Researcher: The binder covers a helix of the target, the following loop and strand, and a patch of another helix. The target is a Roadblock/LC7 domain-containing protein from Actinomycetota, and the binder is a nanobody.

Target: MDRAEQALTELTEISSQVAAAVLFDKSGKVVASTLPAERAERLASSARALLEAAQEVRAGELTQLEGVSGEGSVFVVRDGDRVIAAVTGHEPTAGLVFYDLKSCLRRAAEEPKAKRRTAAKPMSKRAKSSGSS

Starting nanobody: QVQLVESGGGSVQAGGSLRLSCAASGVTRSIYAMGWFRQAPGKQREFVAAIPPKRNVRYYADSVKGRFTITRDNAKNTMYLQMDSLKPEDTAVYYCNALFEYSPDFLKAYWGQGTQVTVSS

The predicted pose of the binder on its target:
């Protein structure tokens, strides 16, 4: 499982409100998804429509979008070359969703790391002078 | 709860006209911008027209310039799309949206359920 797919899986496990998510690059190509291809494309299409609606009326700087419809909300977060879109139900907690999506984008950009065991030496005794002899 | 309802769709022969309406209810803050999108079967939703925050400016997709006119009645929270010289390629479900600014970097959009426009040759 690549880093992006792992980050999306962790997102849906950690967030109580995010039901599904897709990650796509600035060209609009889906690079990872929690959904089968057809449903991933429908979510990506909804996200692109939200981005276009905002871009037609506001240039630059906009990083957070929510689109509300009869089926719930679609959230879009843009960070550099990457965009994440997520589906929630009705009346989500927008601040929390945006926080979780930003965290997911950061994790998707990190290099994989092997788990490392650290044999930290415990400290468990009172200090004594070495000259007490 | 903000709700948007489109109306005015229907069937018309090429060269004809239709006028779409989008009525907003449940509005408790100023609408930042409003617009129309459309989606033909098997295609992605595409931009048609928008009224941005500056009321004297209107944006149109190149494919509809000179044929479609977007207007807004703030007293009724209603937006209209006058569609003239209609072509078969204008056949689609037309959706309106309304954008609200919650902060400088957060916009929230509401979408209507859509109204069908069919243009026959």
């Amino acid at each position: 499982m690549d880093r992006a797919e792992q980050a999306l899986t962790e997102l849906t496990e950690i967030s109580s409100q995010v039901a599904a998510a897709v990650l796509f690059d600035k060209s609009g190509k889906v690079v990872a998804s929690t959904l089968p291809a057809e449903r991933a494309e429908r979510l990506a299409s909804s996200a692109r429509a939200l981005l276009e609606a905002a871009q037609e009326v506001r240039a630059g700087e906009l990083t957070q979008l929510e689109g509300v419809s009869g089926e719930g909300s679609v959230f879009v977060v843009r960070d550099g070359d990457r965009v994440i879109a997520a589906v929630t139900g009705h009346e989500p907690t927008a601040g929390l969703v945006f926080y979780d999506l930003k965290s997911c984008l950061r994790r998707a950009a990190e290099e994989p790391k092997a788990k490392r065991r650290t044999a930290a030496k415990p400290m468990s005794k009172r200090a004594k002078s070495s000259g007490s002899s | 709860q903000v709700q948007l309802v489109e109306s005015g769709g229907g069937s018309v022969q090429a060269g004809g006209s239709l006028r779409l309406s989008c009525a907003a209810s449940g509005v408790t803050r100023s609408i930042y911008a409003m617009g129309w999108f459309r989606q033909a079967p098997g295609k992605q939703r595409e931009f048609v027209a928008a009224i941005p925050p500056k009321r004297n400016v209107r944006y149109y997709a190149d494919s509809v310039k000179g044929r479609f006119t977007i207007t807004r009645d703030n007293a009724k929270n209603t937006m209209y799309l006058q569609m003239d010289s209609l072509k078969p390629e204008d056949t689609a479900v037309y959706y309106c949206n309304a954008l609200f600014e919650y902060s400088p970097d957060f916009l929230k959009a509401y979408w209507g359920q859509g109204t069908q426009v069919t243009v026959s040759s």

How do they fit together?

Modeller: All structures and binding outcomes here are computed, not measured. Numbering is sequential along each chain, with no antibody scheme. The nanobody's CDR3 pairs backbone to backbone with the target strand at Q64, E66 and V68, while CDR1 and CDR2 gather around target V57 and R58.

Researcher: The first step is P52K/L99M. P52 in CDR2 rests against target V57, and L99 in CDR3 grazes target A53. True or false: this would cost some binding.

Modeller: False; predicted binding improves, and both edits are carried forward. K52 keeps the contact with target V57 and hydrogen-bonds to its backbone, while M99 lies against target A53 and A54. Both flexible side chains may reach the helix better, but their contributions cannot be separated.

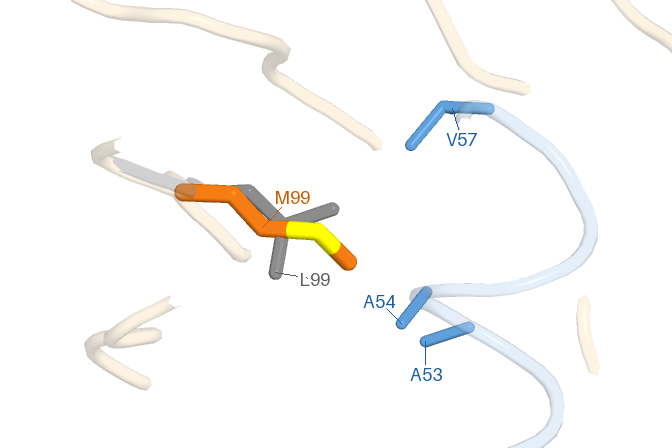
L99M beside target A53, A54 and V57, with the old side chain gray, the new one orange and target residues blue. Throughout, dashed lines are the polar contacts of just the one model drawn; the description keeps to bonds found in a majority of the models.

Researcher: Next is Y32F/A109G. Y32 in CDR1 touches target V57 and R58, and A109 in CDR3 makes backbone bonds with target E66 and V68. Does this variant retain less affinity than the best design so far?

Modeller: Yes, it is predicted to retain less. Both positions keep those contacts, though framework Q44 loses a hydrogen bond to target S45. Glycine may loosen the paired strand, but the missing tyrosine hydroxyl could also matter.

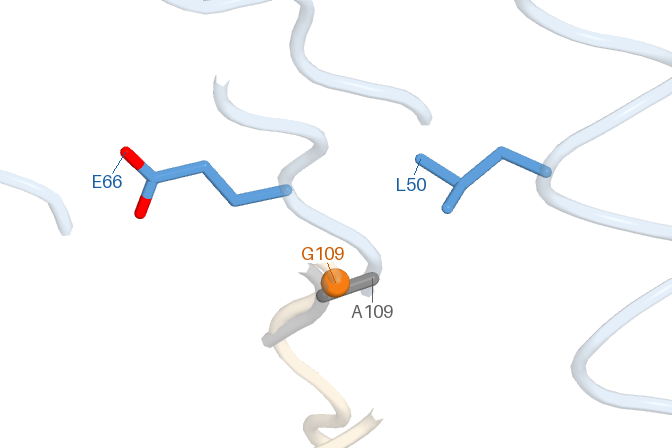
A109G with target L50 and E66.

Researcher: In CDR3, the backbone of P104 bonds to target R58, and A109 pairs with the target strand. Would P104T/A109M mature affinity?

Modeller: No, computed affinity stays about flat, and neither edit is kept. The backbone bonds persist and M109 reaches target L50, A53 and A54, but binder M99 shifts from target A54 to V57, and other contacts lapse. Gains and losses may cancel.

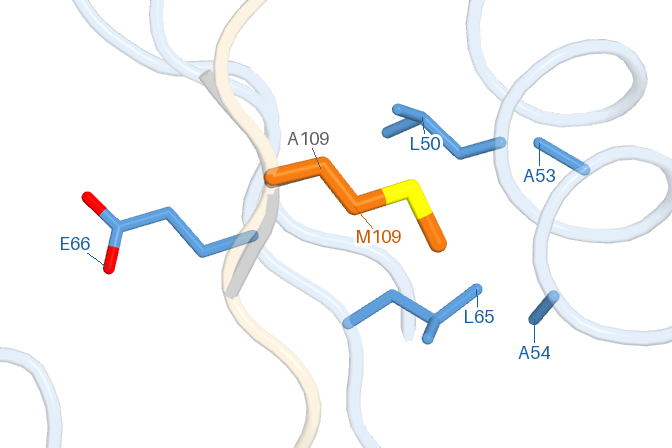
A109M with target L50, A53, A54, L65 and E66.

Researcher: A33 in CDR1 touches target V57. D105 in CDR3 lies against target T63, hydrogen-bonds to its side chain and backbone, and pairs with target Q64. Is A33V/D105S likely to hurt the interaction?

Modeller: Yes, the prediction is far worse. V33 still touches target V57, while S105 holds target T63 and Q64 through backbone alone. Branched valine may crowd a space suited to alanine, although this step cannot separate that from the loss of aspartate.

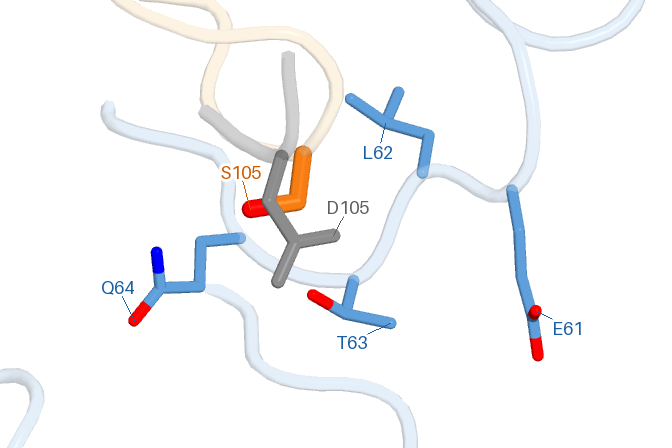
D105S with target E61, L62, T63 and Q64.

Researcher: Y59 in CDR2 leans on target V57, and Y110 in CDR3 on target V68. Would Y59N/Y110R disrupt binding?

Modeller: Yes, modelled binding weakens. N59 bonds to the backbone of target E56, R110 still meets target V68, and binder D105 loses a hydrogen bond to target T63. Charged arginine may cover valine less well than a ring does, though either edit could be responsible.

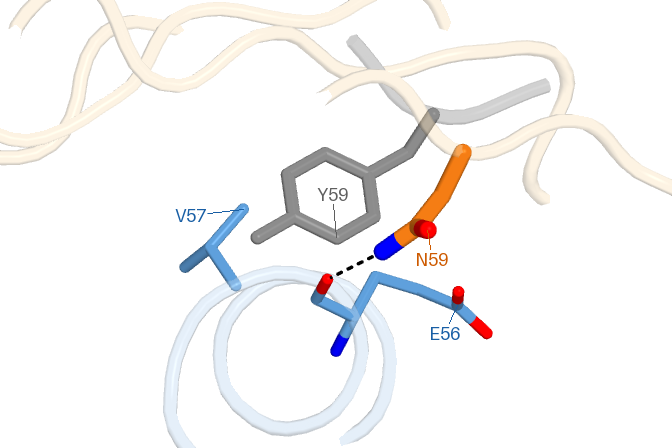
Y59N with target E56 and V57.

Researcher: Y32D/K52T replaces the ring against target V57 and R58 and the lysine bonded to that valine's backbone. True or false: binding would suffer.

Modeller: True, predicted binding drops. D32 has no stable target contact, and T52 touches target V57 without the hydrogen bond. Both replacements are probably too short to hold the helix end as before.

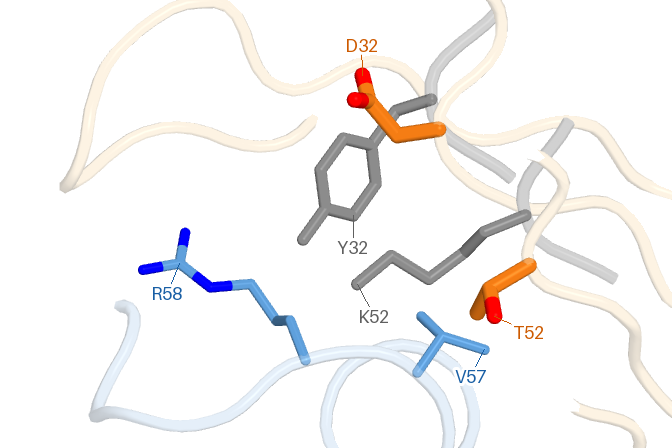
Y32D/K52T with target V57 and R58.

Researcher: In CDR3, S103 only brushes target R58, while L107 sits against target A54 and L62 and pairs with the strand. Does S103A/L107S retain less affinity than the best design so far?

Modeller: Yes, far less is predicted. A103 remains marginal. S107 keeps the pairing and target L62, loses target A54 and hydrogen-bonds to target R58. A hydroxyl in this largely nonpolar spot may cost more than its bond repays, though the edit at 103 could also affect the loop.

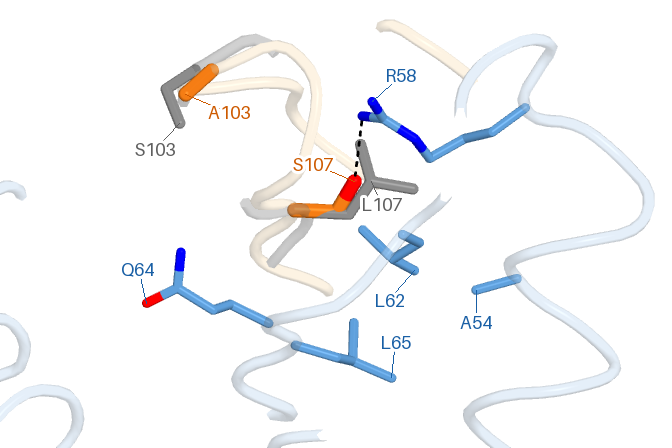
S103A/L107S with target A54, R58, L62, Q64 and L65.

Researcher: A109V comes alone, at the alanine whose backbone pairs with target E66 and V68. Would it count as affinity-maturing?

Modeller: Yes, computed affinity rises, and A109V joins the best design so far. V109 keeps the pairing and touches target L50, as framework W111 now does too. Valine favors strands and adds compact nonpolar bulk, which may suit this site better than flexible glycine or long methionine.

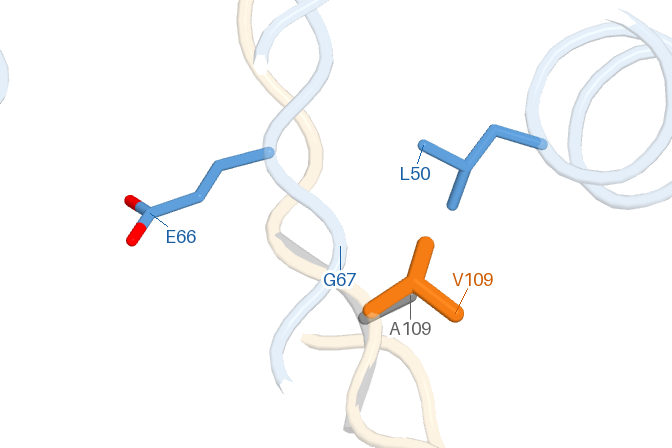
A109V with target L50, E66 and G67.

Researcher: Binder K54 in CDR2 has no lasting target contact, and L107 now touches target A54, L62 and L65. Is K54S/L107A likely to hurt?

Modeller: No, the modelled interaction stays about the same, and the pair is not kept. S54 remains free. A107 keeps its backbone bonds and target L62 but loses the other two contacts. Leucine's bulk thus seems dispensable in this design, suggesting that polarity is the trouble with serine at 107.

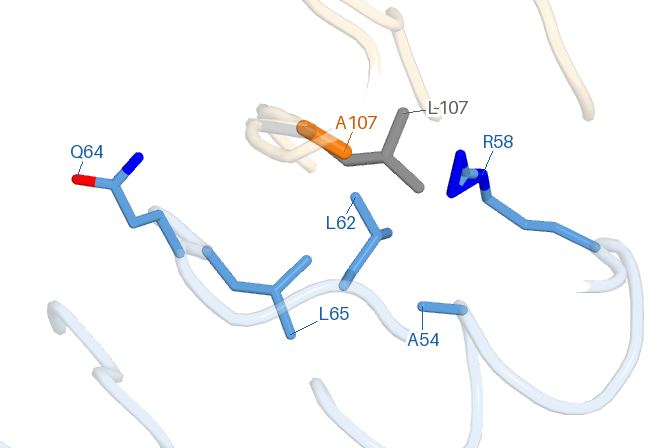
L107A with target A54, R58, L62, Q64 and L65.

Researcher: In CDR3, E101 forms a salt bridge with target R58, and F106 lies across target Q64, E66, A94 and F98. Would E101M/F106Y disrupt binding?

Modeller: No, it enhances predicted binding, and both edits are carried forward. M101 trades the salt bridge for contact with target L62. Y106 stays on target A94 and F98 and hydrogen-bonds to target E66. Covering leucine may be worth more than an exposed charge pair, and the hydroxyl may help, but neither is isolated.

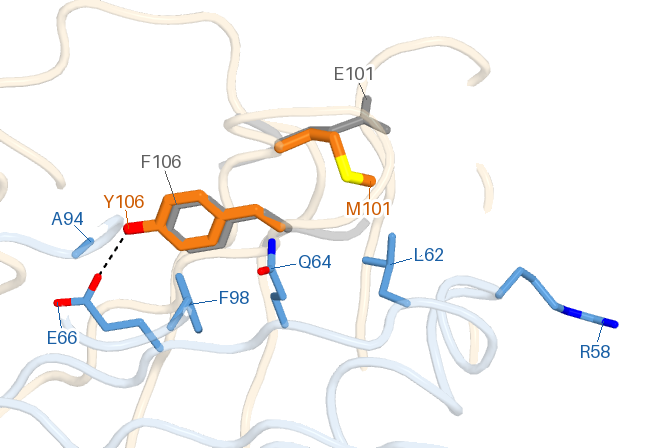
E101M/F106Y with target R58, L62, Q64, E66, A94 and F98.

Researcher: Y59 now touches target V57 and R58, and Y106 has its bond to target E66. True or false: Y59A/Y106F would cost some binding.

Modeller: False; binding is expected to hold, and the best design so far stands. A59 just skims target E56, while F106 loses the bond but still covers target A94 and F98. Binder K108 gains a salt bridge with target E66, which may compensate.

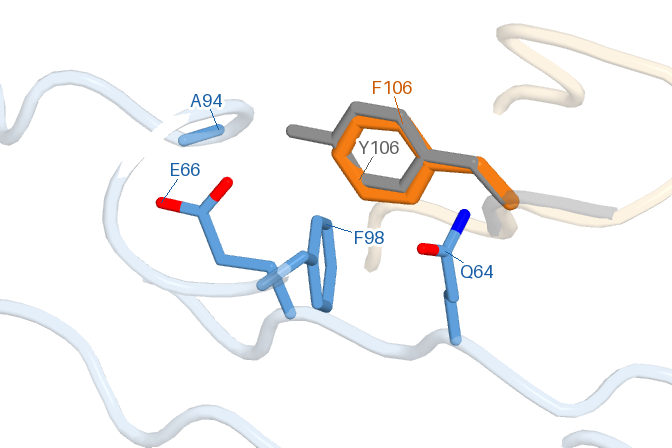
Y106F with target Q64, E66, A94 and F98.

Researcher: Y59T/Y110F changes the tyrosine on target V57 and R58 and the one on target V68. Does it retain less affinity?

Modeller: No, predicted affinity is about the same, and the edits are set aside. T59 hardly reaches target E56, and F110 keeps target V68. The ring at 110 apparently serves without its hydroxyl.

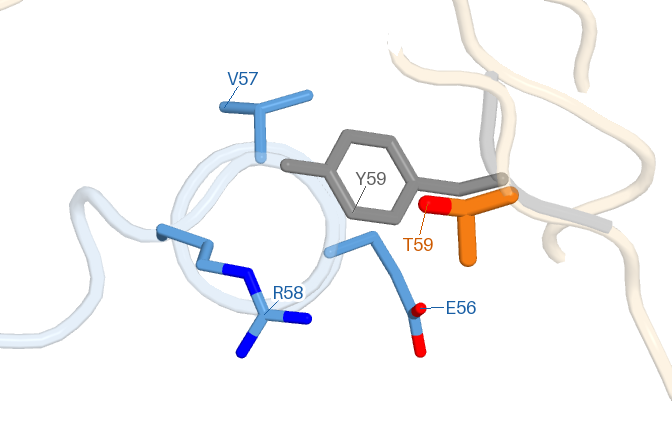
Y59T with target E56, V57 and R58.

Researcher: Would Y59F alone, at that same contact with target V57 and R58, mature affinity?

Modeller: No, computed affinity is essentially level, so tyrosine stays. F59 touches the same two residues, suggesting that the hydroxyl adds little.

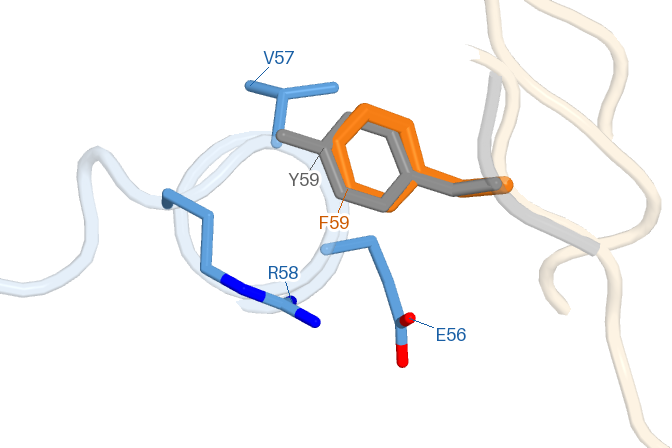
Y59F with target E56, V57 and R58.

Researcher: Y59L/M101F alters that tyrosine and the methionine on target L62. Is it likely to hurt the interaction?

Modeller: No, the prediction hardly moves, and neither edit is adopted. L59 keeps only target V57, and F101 meets target L62. Either nonpolar side chain at 101 seems able to cover that leucine.

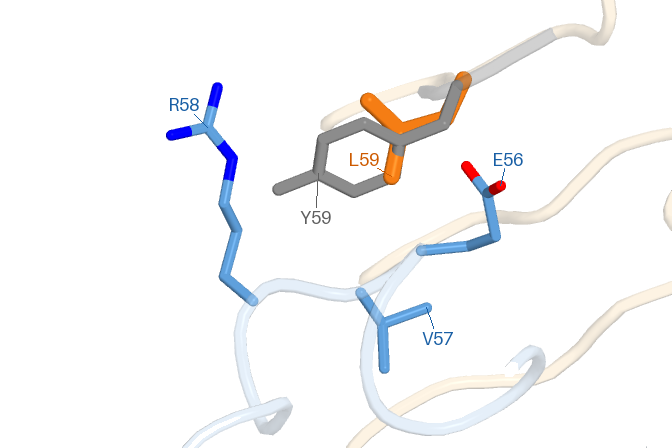
Y59L with target E56, V57 and R58.

Researcher: D105 hydrogen-bonds to target T63, and Y106 to target E66. Would D105S/Y106F disrupt binding?

Modeller: No, modelled binding looks undisturbed, and the best design so far is unchanged. S105 pairs with the backbone of target T63 and Q64, F106 stays on target A94 and F98, and binder K108 again bridges to target E66. Backbone pairing may suffice at 105. That points toward A33V in the large loss with A33V/D105S, although the surrounding design differs.

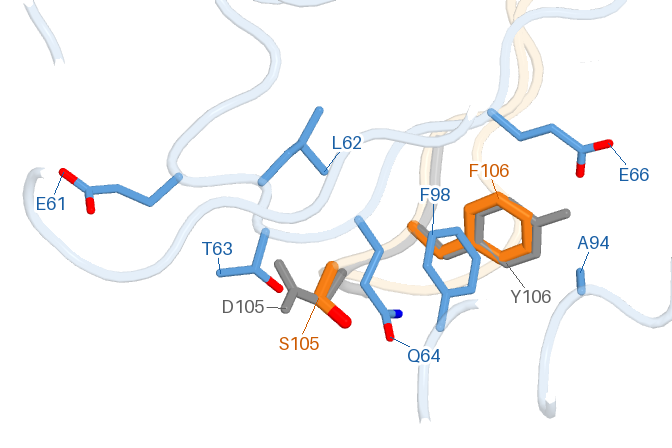
D105S/Y106F with target T63, Q64, E66, A94 and F98.

Researcher: Which design is best overall?

Modeller: The one carrying P52K/L99M/E101M/F106Y/A109V. It is predicted to bind far better than the start, with a confidently modelled interface.

Final nanobody: QVQLVESGGGSVQAGGSLRLSCAASGVTRSIYAMGWFRQAPGKQREFVAAIKPKRNVRYYADSVKGRFTITRDNAKNTMYLQMDSLKPEDTAVYYCNAMFMYSPDYLKVYWGQGTQVTVSS

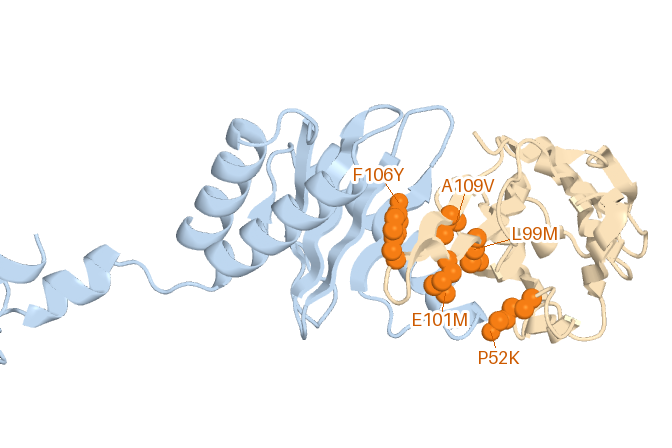
The final complex, with the target pale blue, the binder pale orange and side chains that differ from the start as orange spheres.

Researcher: What does this target want from a binder?

Modeller: The predictions favor backbone pairing from binder 105, 107, 109 and 111 to target Q64, E66 and V68, flanked by nonpolar contacts. The clearest preference is valine at 109, against target L50. They also favor methionine at 99 on the helix, methionine or phenylalanine at 101 on target L62, and aromatic rings at 106 and 110, over target F98 and V68 respectively. Around target V57, they favor binder Y32, a small A33 and the hydrogen bond from K52, while position 59 is permissive.

The predictions disfavor serine at 107, valine at 33, glycine at 109, arginine at 110 and short polar residues at 32 and 52, though each of those cautions rests on paired edits.